Side-chain swaps in a minibinder against a winged helix-turn-helix regulator

The target was a winged helix-turn-helix transcriptional regulator from Cyanophyceae.

Target sequence: MSQADELTRCIAALADLFEVAQQSLGEAANLSKQECRVINVVGQSQSLIMREISERSGLSITNTTGIVEKLVKKGYLRRERSDEDRRIVRICLTPEGEKIYAMEVENYRKVSQAIMNALDEQEQQQMLRMMKKATRHLVEEKIRPQRSHL

Starting minibinder: MSAERKVTAGIILTPGDPETNKKFREYYEMYLDYKEEGDEKAIAKLQKKARKLMREYQKRQLQ

This is the structural model for those sequences.
Amino acid sequence: MSQADELTRCIAALADLFEVAQQSLGEAANLSKQECRVINVVGQSQSLIMREISERSGLSITNTTGIVEKLVKKGYLRRERSDEDRRIVRICLTPEGEKIYAMEVENYRKVSQAIMNALDEQEQQQMLRMMKKATRHLVEEKIRPQRSHL
Amino acid sequence: MSAERKVTAGIILTPGDPETNKKFREYYEMYLDYKEEGDEKAIAKLQKKARKLMREYQKRQLQ
């Protein structure tokens, strides 16, 4: 078995822990996986327009619009219309949506902390350094041609 | 998702709820026993218990 195969198995095992936590939260809140994803995307910003939600969530604009409508009806999102340009509608979390988002963040933090607790101080420092290096490399190689225009 | 991962996630996510955390740790010990015995039916039942306990915990956190 190659080193890449070993790494894949490790990543998959850790990803399963994150997934269990998020699935349980979705079930408790009566939210689909896509609904939880949209709440997460909106929660990372103060507000977003529909196109931004679609882009960041990886959902089509049609699917995103339908999911946002459901979340507004459920009381997790709200629409804000700009006084200066009524054509602009921004999507924000409600207080109830903030509770869901906060739990998503806390669940990720708890799993991440458990991973760190399995390592000694030197191992924690080295793992963080190597993960940051890999992340920077992958982001720069995949994003720079597209993001240089921005 | 395996029974082991569901129980492990429960232990990780509930350090601030000692009663729930204790139940997940007991489930982990039961899982080890069932795994050694090869009792796949008991493992499947344990997986359902762990999923239900986690859902109930998450509901309380959202209240």

Every structure and every effect on binding described here was computed, not measured.

Round 1. R51→Y with Q58→L, set against the starting design, left a large advantage in predicted binding with the start. On the binder's third helix, R51 had formed a salt bridge with target E27, and Q58 had rested on target A28. The variant could not be placed reliably, so its contacts were unknown. Tyrosine lacks arginine's charge and leucine lacks glutamine's polar amide, and either loss might have mattered. The start remained the running best.

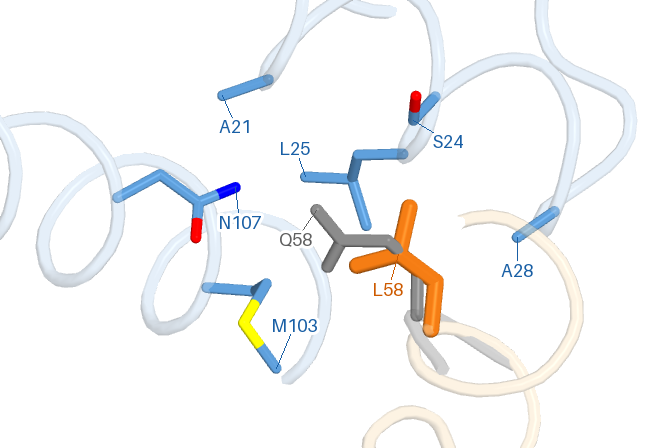
Q58→L, with the variant laid onto the earlier design's pose near target S24, A28 and N107, showing the old side chain in gray, the new in orange and target residues in blue. Each close-up shows one of several predicted models, with close polar atoms joined by dashes; the text counts only contacts that most of the models share.

Round 2. The variant carrying M54→Y and Y57→L was predicted to lose affinity and was set aside. In helix 3, M54 had lain against target S24, while Y57 had hydrogen-bonded to target K110. No dependable arrangement emerged afterward. A rigid ring may have fitted poorly where flexible methionine had been, or leucine may have been an inadequate substitute for the larger, more polar tyrosine.

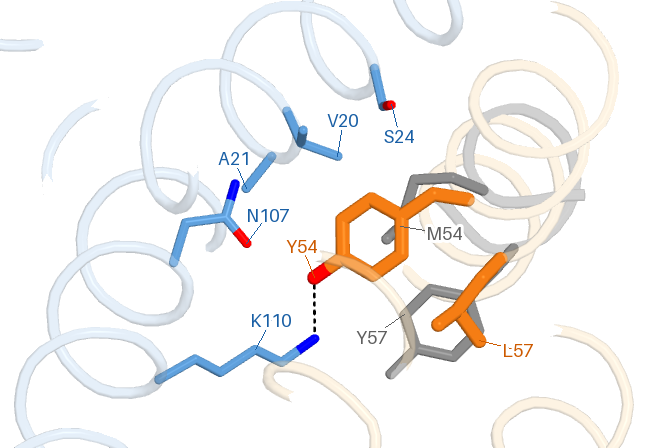
M54→Y and Y57→L beside target V20, S24 and K110.

Round 3. Following A9→L and Q61→R, the binder was expected to bind more weakly, and neither swap was kept. A9 in helix 1 had sat against target V20, and Q61 in helix 3 against target M103. The variant's position was uncertain. Both swaps lengthened a side chain already touching the target, making crowding plausible, and arginine also brought charge toward a nonpolar methionine.

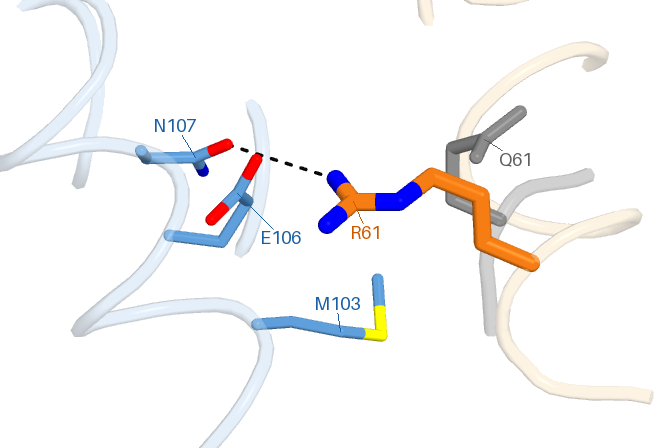
Q61→R near target M103, E106 and N107.

Round 4. Swapped into the running best, K6→V and K59→M made little difference to predicted binding. In helix 1, K6 had grazed target V20, and valine found no lasting partner. In helix 3, methionine leaned on target A28 as K59 had, suggesting that this contact did not need lysine's charge. The running best was retained.

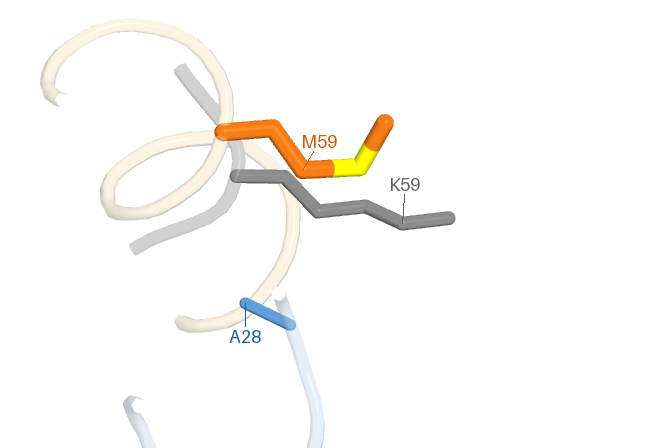
K59→M next to target A28.

Round 5. Per the model, R5→K with L13→K sharply lowered affinity, so the pair was dropped. Both sites lay in helix 1. R5 had formed a salt bridge with target D16, and L13 had nestled among target A21, N107 and K110, with a backbone hydrogen bond to K110. The variant had no trustworthy placement. Lysine preserved the charge at position 5 but introduced one at a packed leucine site, making position 13 the likelier, though unproven, cause.

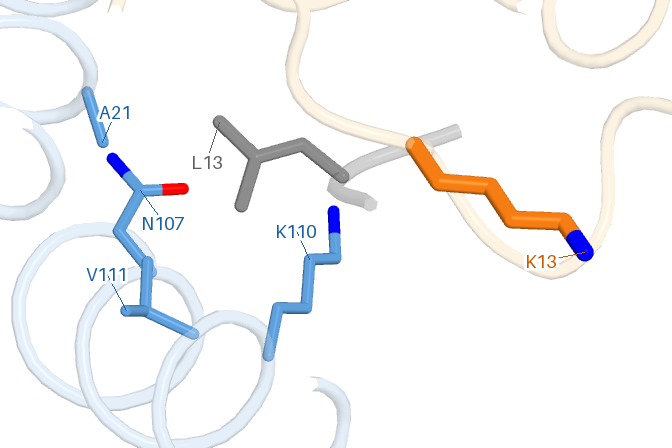
L13→K among target A21, N107, K110 and V111.

Round 6. L13→W with R55→F, compared with the running best, came off worse in predicted binding and was discarded. L13 had occupied the site between target A21, N107 and K110, and R55 in helix 3 had touched target A28. Where the new rings lay could not be established. Tryptophan is largely nonpolar but may have been too bulky for leucine's place, although phenylalanine could also have contributed.

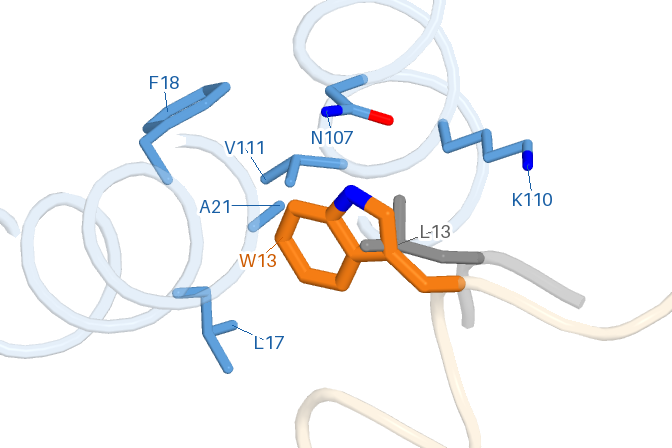
L13→W with target L17, F18, A21 and V111.

Round 7. The K6→Q and R55→V variant was predicted to gain affinity and became the running best. Q6 only brushed target V20, as lysine had. Whereas R55 had packed against target A28 alone, V55 met S24, E27 and A28, although binder Y57 lost its hydrogen bond to target K110. A compact side chain seemed to suit this stretch of target helix, but the two swaps, each removing a positive charge, were not tested separately.

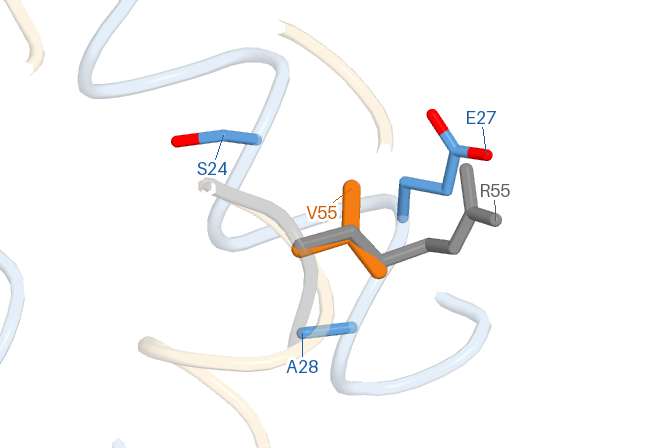
R55→V beside target S24, E27 and A28.

Round 8. Following M1→P and M54→N, modelled binding was much stronger, and both swaps were carried forward. At the binder's N-terminus, M1 had touched target D16, E19 and V20, while proline kept only V20. M54 had rested on target S24, whereas asparagine merely skimmed V20 and S24. Elsewhere, binder Q6 settled onto target V20 and binder L62 gained a backbone hydrogen bond to target K99, but target S24 lost its packing with binder V55 and its hydrogen bond with binder Q58. These mixed changes did not explain so large a gain.

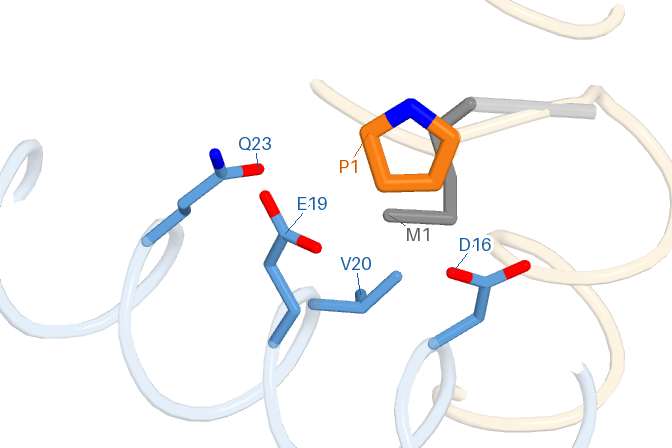
M1→P near target D16, E19, V20 and Q23.

Round 9. Introduced into the running best, I12→D and Y57→E severely impaired predicted binding and were rejected. In helix 1, I12 had pressed against target K110, V111 and A114, but aspartate scarcely reached A114. Glutamate lost Y57's faint contact with target K110. Binder L13 gained target V111 but lost N107 and the backbone bond to K110, and binder T8 left target L17. Placing a carboxylate on a largely nonpolar patch probably unsettled helix 1, despite the target's nearby lysine.

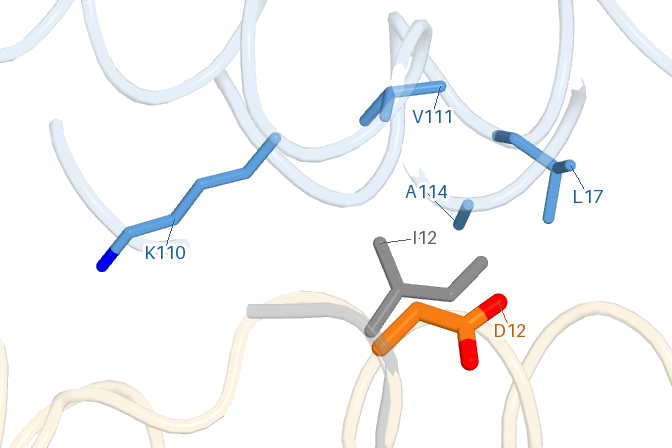
I12→D with target L17, K110, V111 and A114.

Round 10. According to the model, R5→H with L62→D greatly lowered affinity, and the running best stood. R5 had touched target A13 and paired with D16. Near the end of helix 3, L62 had contacted target L25, A28, A29, I100 and M103. No reliable complex was obtained for the variant. Aspartate would be costly to bury among those hydrophobic groups, and mostly neutral histidine would be unlikely to preserve the salt bridge.

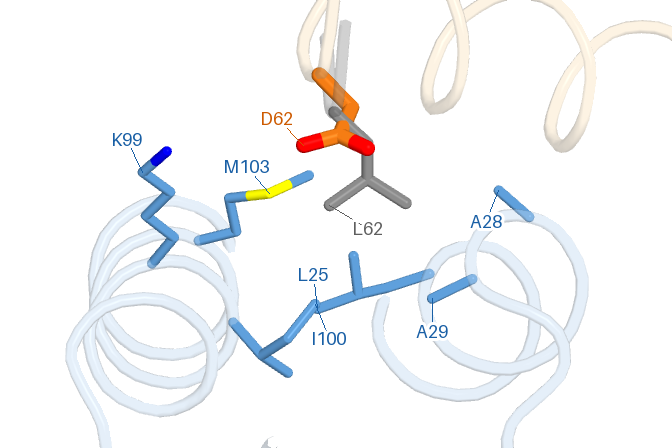
L62→D among target L25, A28, A29, I100 and M103.

Round 11. Q6→F with T8→F, weighed against the running best, fell far behind in computed binding and was not adopted. In helix 1, F6 still lay on target V20 as glutamine had, but F8 hardly reached target L17, where threonine had packed. Binder L62 also lost its backbone bond to target K99. The rings may have been too large to let the binder seat closely, even beside nonpolar partners.

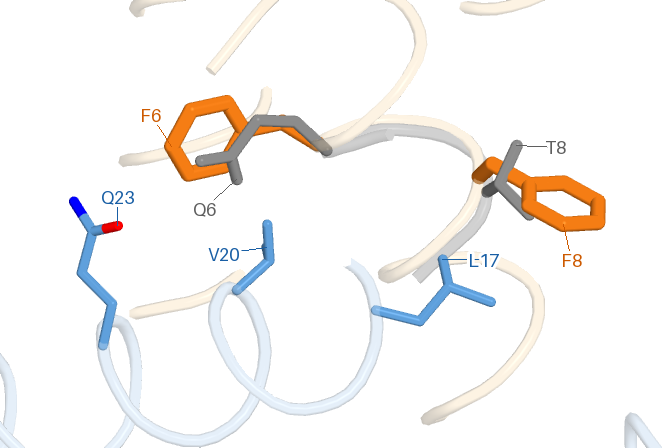
Q6→F and T8→F beside target L17, V20 and Q23.

Round 12. The N54→H and L62→H variant was expected to lose a great deal of affinity and went no further. N54 had made only glancing contact with target V20 and S24, whereas L62 had filled the hydrophobic site around target L25 and I100. The new contacts could not be assigned. As in round 10, a polar replacement for L62 was the chief suspect, though again it did not come alone.

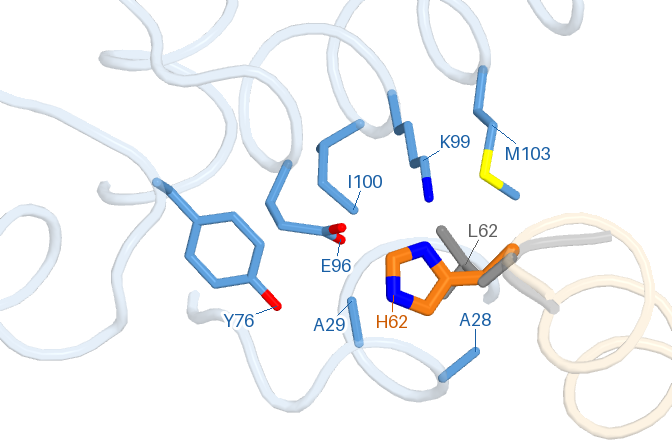
L62→H near target A28, A29, K99, I100 and M103.

Round 13. Following L13→F and Q63→M, predicted binding was weaker, so the running best was kept. F13 retained leucine's contact with target A21 and the backbone bond to K110, but exchanged packing on N107 and K110 for V20 and V111. At the binder's C-terminus, M63 made a backbone hydrogen bond to target K99, which Q63 had only grazed. Together with round 6, this suggested that position 13 suited leucine's shape better than an aromatic ring.

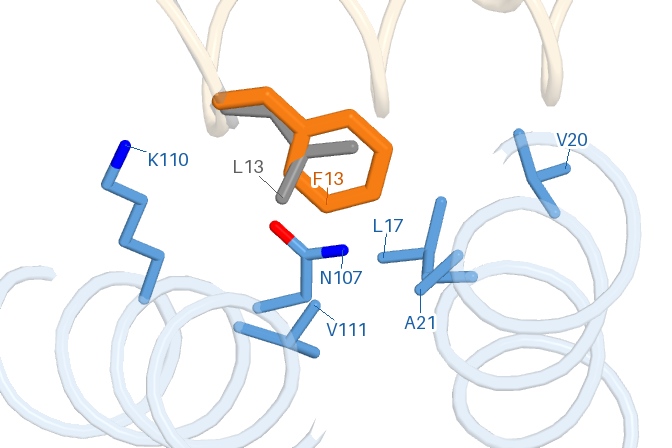
L13→F among target V20, A21, N107, K110 and V111.

Round 14. Placed in the running best, L13→D and K59→L badly impaired modelled binding and were abandoned. L13 had been tucked against target A21, N107 and K110, and K59 against A28, but the variant found no convincing position. Since nonpolar methionine had been tolerated at position 59 in round 4, the charge at position 13 was the more probable cause.

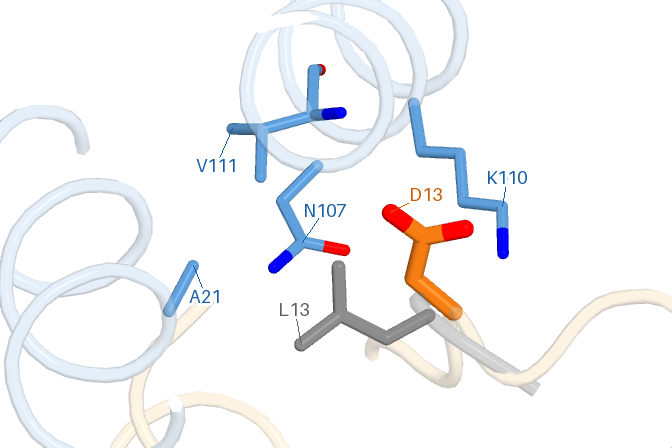
L13→D, with the variant laid onto the earlier design's pose near target A21, N107, K110 and V111.

Round 15. Per the model, V55→K with K59→R lowered affinity, and neither was retained. K55 kept valine's contacts with target E27 and A28 without forming a salt bridge. R59 stayed on target A28 and added a hydrogen bond to its backbone, while binder L62 lost its backbone bond to target K99. The result was consistent with round 7, where position 55 seemed to prefer a compact residue to a long, charged one.

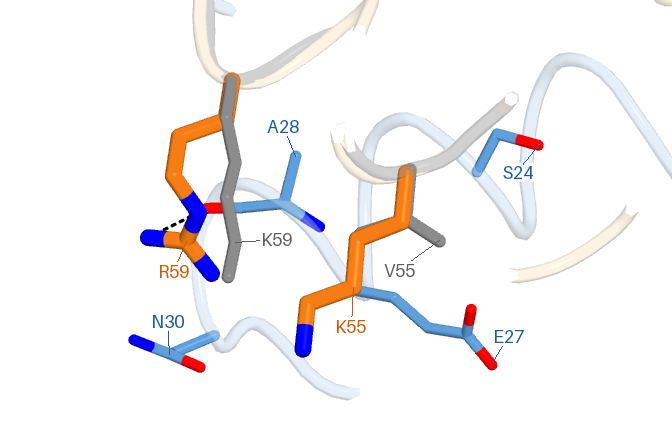
V55→K and K59→R beside target S24, E27, A28 and N30.

Round 16. R5→M with T8→I, set against the running best, gave the variant the advantage in predicted binding, and both swaps were kept. M5 gave up arginine's contact with target A13 and its salt bridge to D16, lying instead along D16 and L17. I8 touched target L17 as threonine had, and binder P1 gained target E19. Better nonpolar coverage of target L17 plausibly outweighed the lost charge pair, though neither swap could be credited alone.

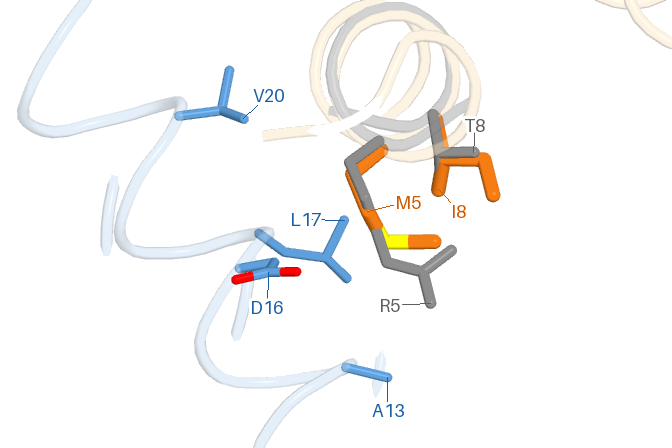
R5→M and T8→I with target A13, D16, L17 and V20.

The best design overall came from round 16 and carried M1→P, R5→M, K6→Q, T8→I, M54→N and R55→V. Its interface was modelled with confidence, and its predicted binding was far better than that of the start.

Final sequence: PSAEMQVIAGIILTPGDPETNKKFREYYEMYLDYKEEGDEKAIAKLQKKARKLNVEYQKRQLQ

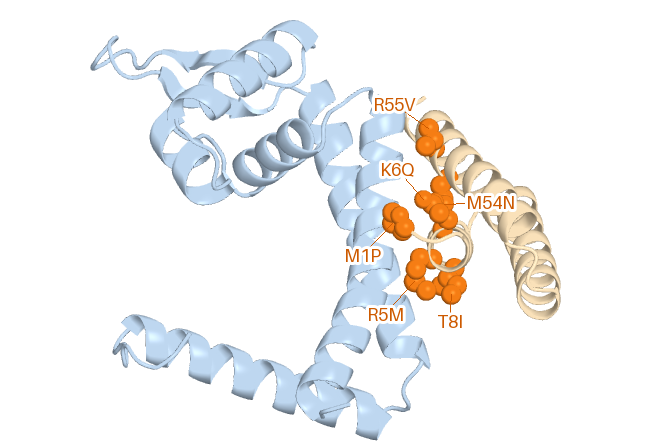
The whole final complex, with the target in pale blue, the binder in pale orange and side chains that differ from the start as orange spheres.

Against this target, the predictions favored a mostly nonpolar interface on two binder helices. On helix 1, M5 and I8 covered target L17, while Q6 and A9 joined the terminal P1 on target V20. Binder I12 and L13 supplied branched aliphatic side chains to the patch formed by target A21, N107, K110, V111 and A114. On helix 3, L62 filled the site around target L25, I100 and M103, and compact V55 met target E27 and A28. Polar support came from binder R51 pairing with target E27, binder Q58 hydrogen-bonding to target N107, and backbone bonds to target K99 and K110. Asparagine at binder position 54 was favored together with P1, for reasons the contacts left unclear.

Because all swaps came in pairs, preferences at single positions remained inferences. Within that limit, the predictions favored avoiding charged or polar side chains at binder positions 12, 13 and 62, aromatic rings at 13 or at 6 and 8 together, and long, positively charged residues at 55.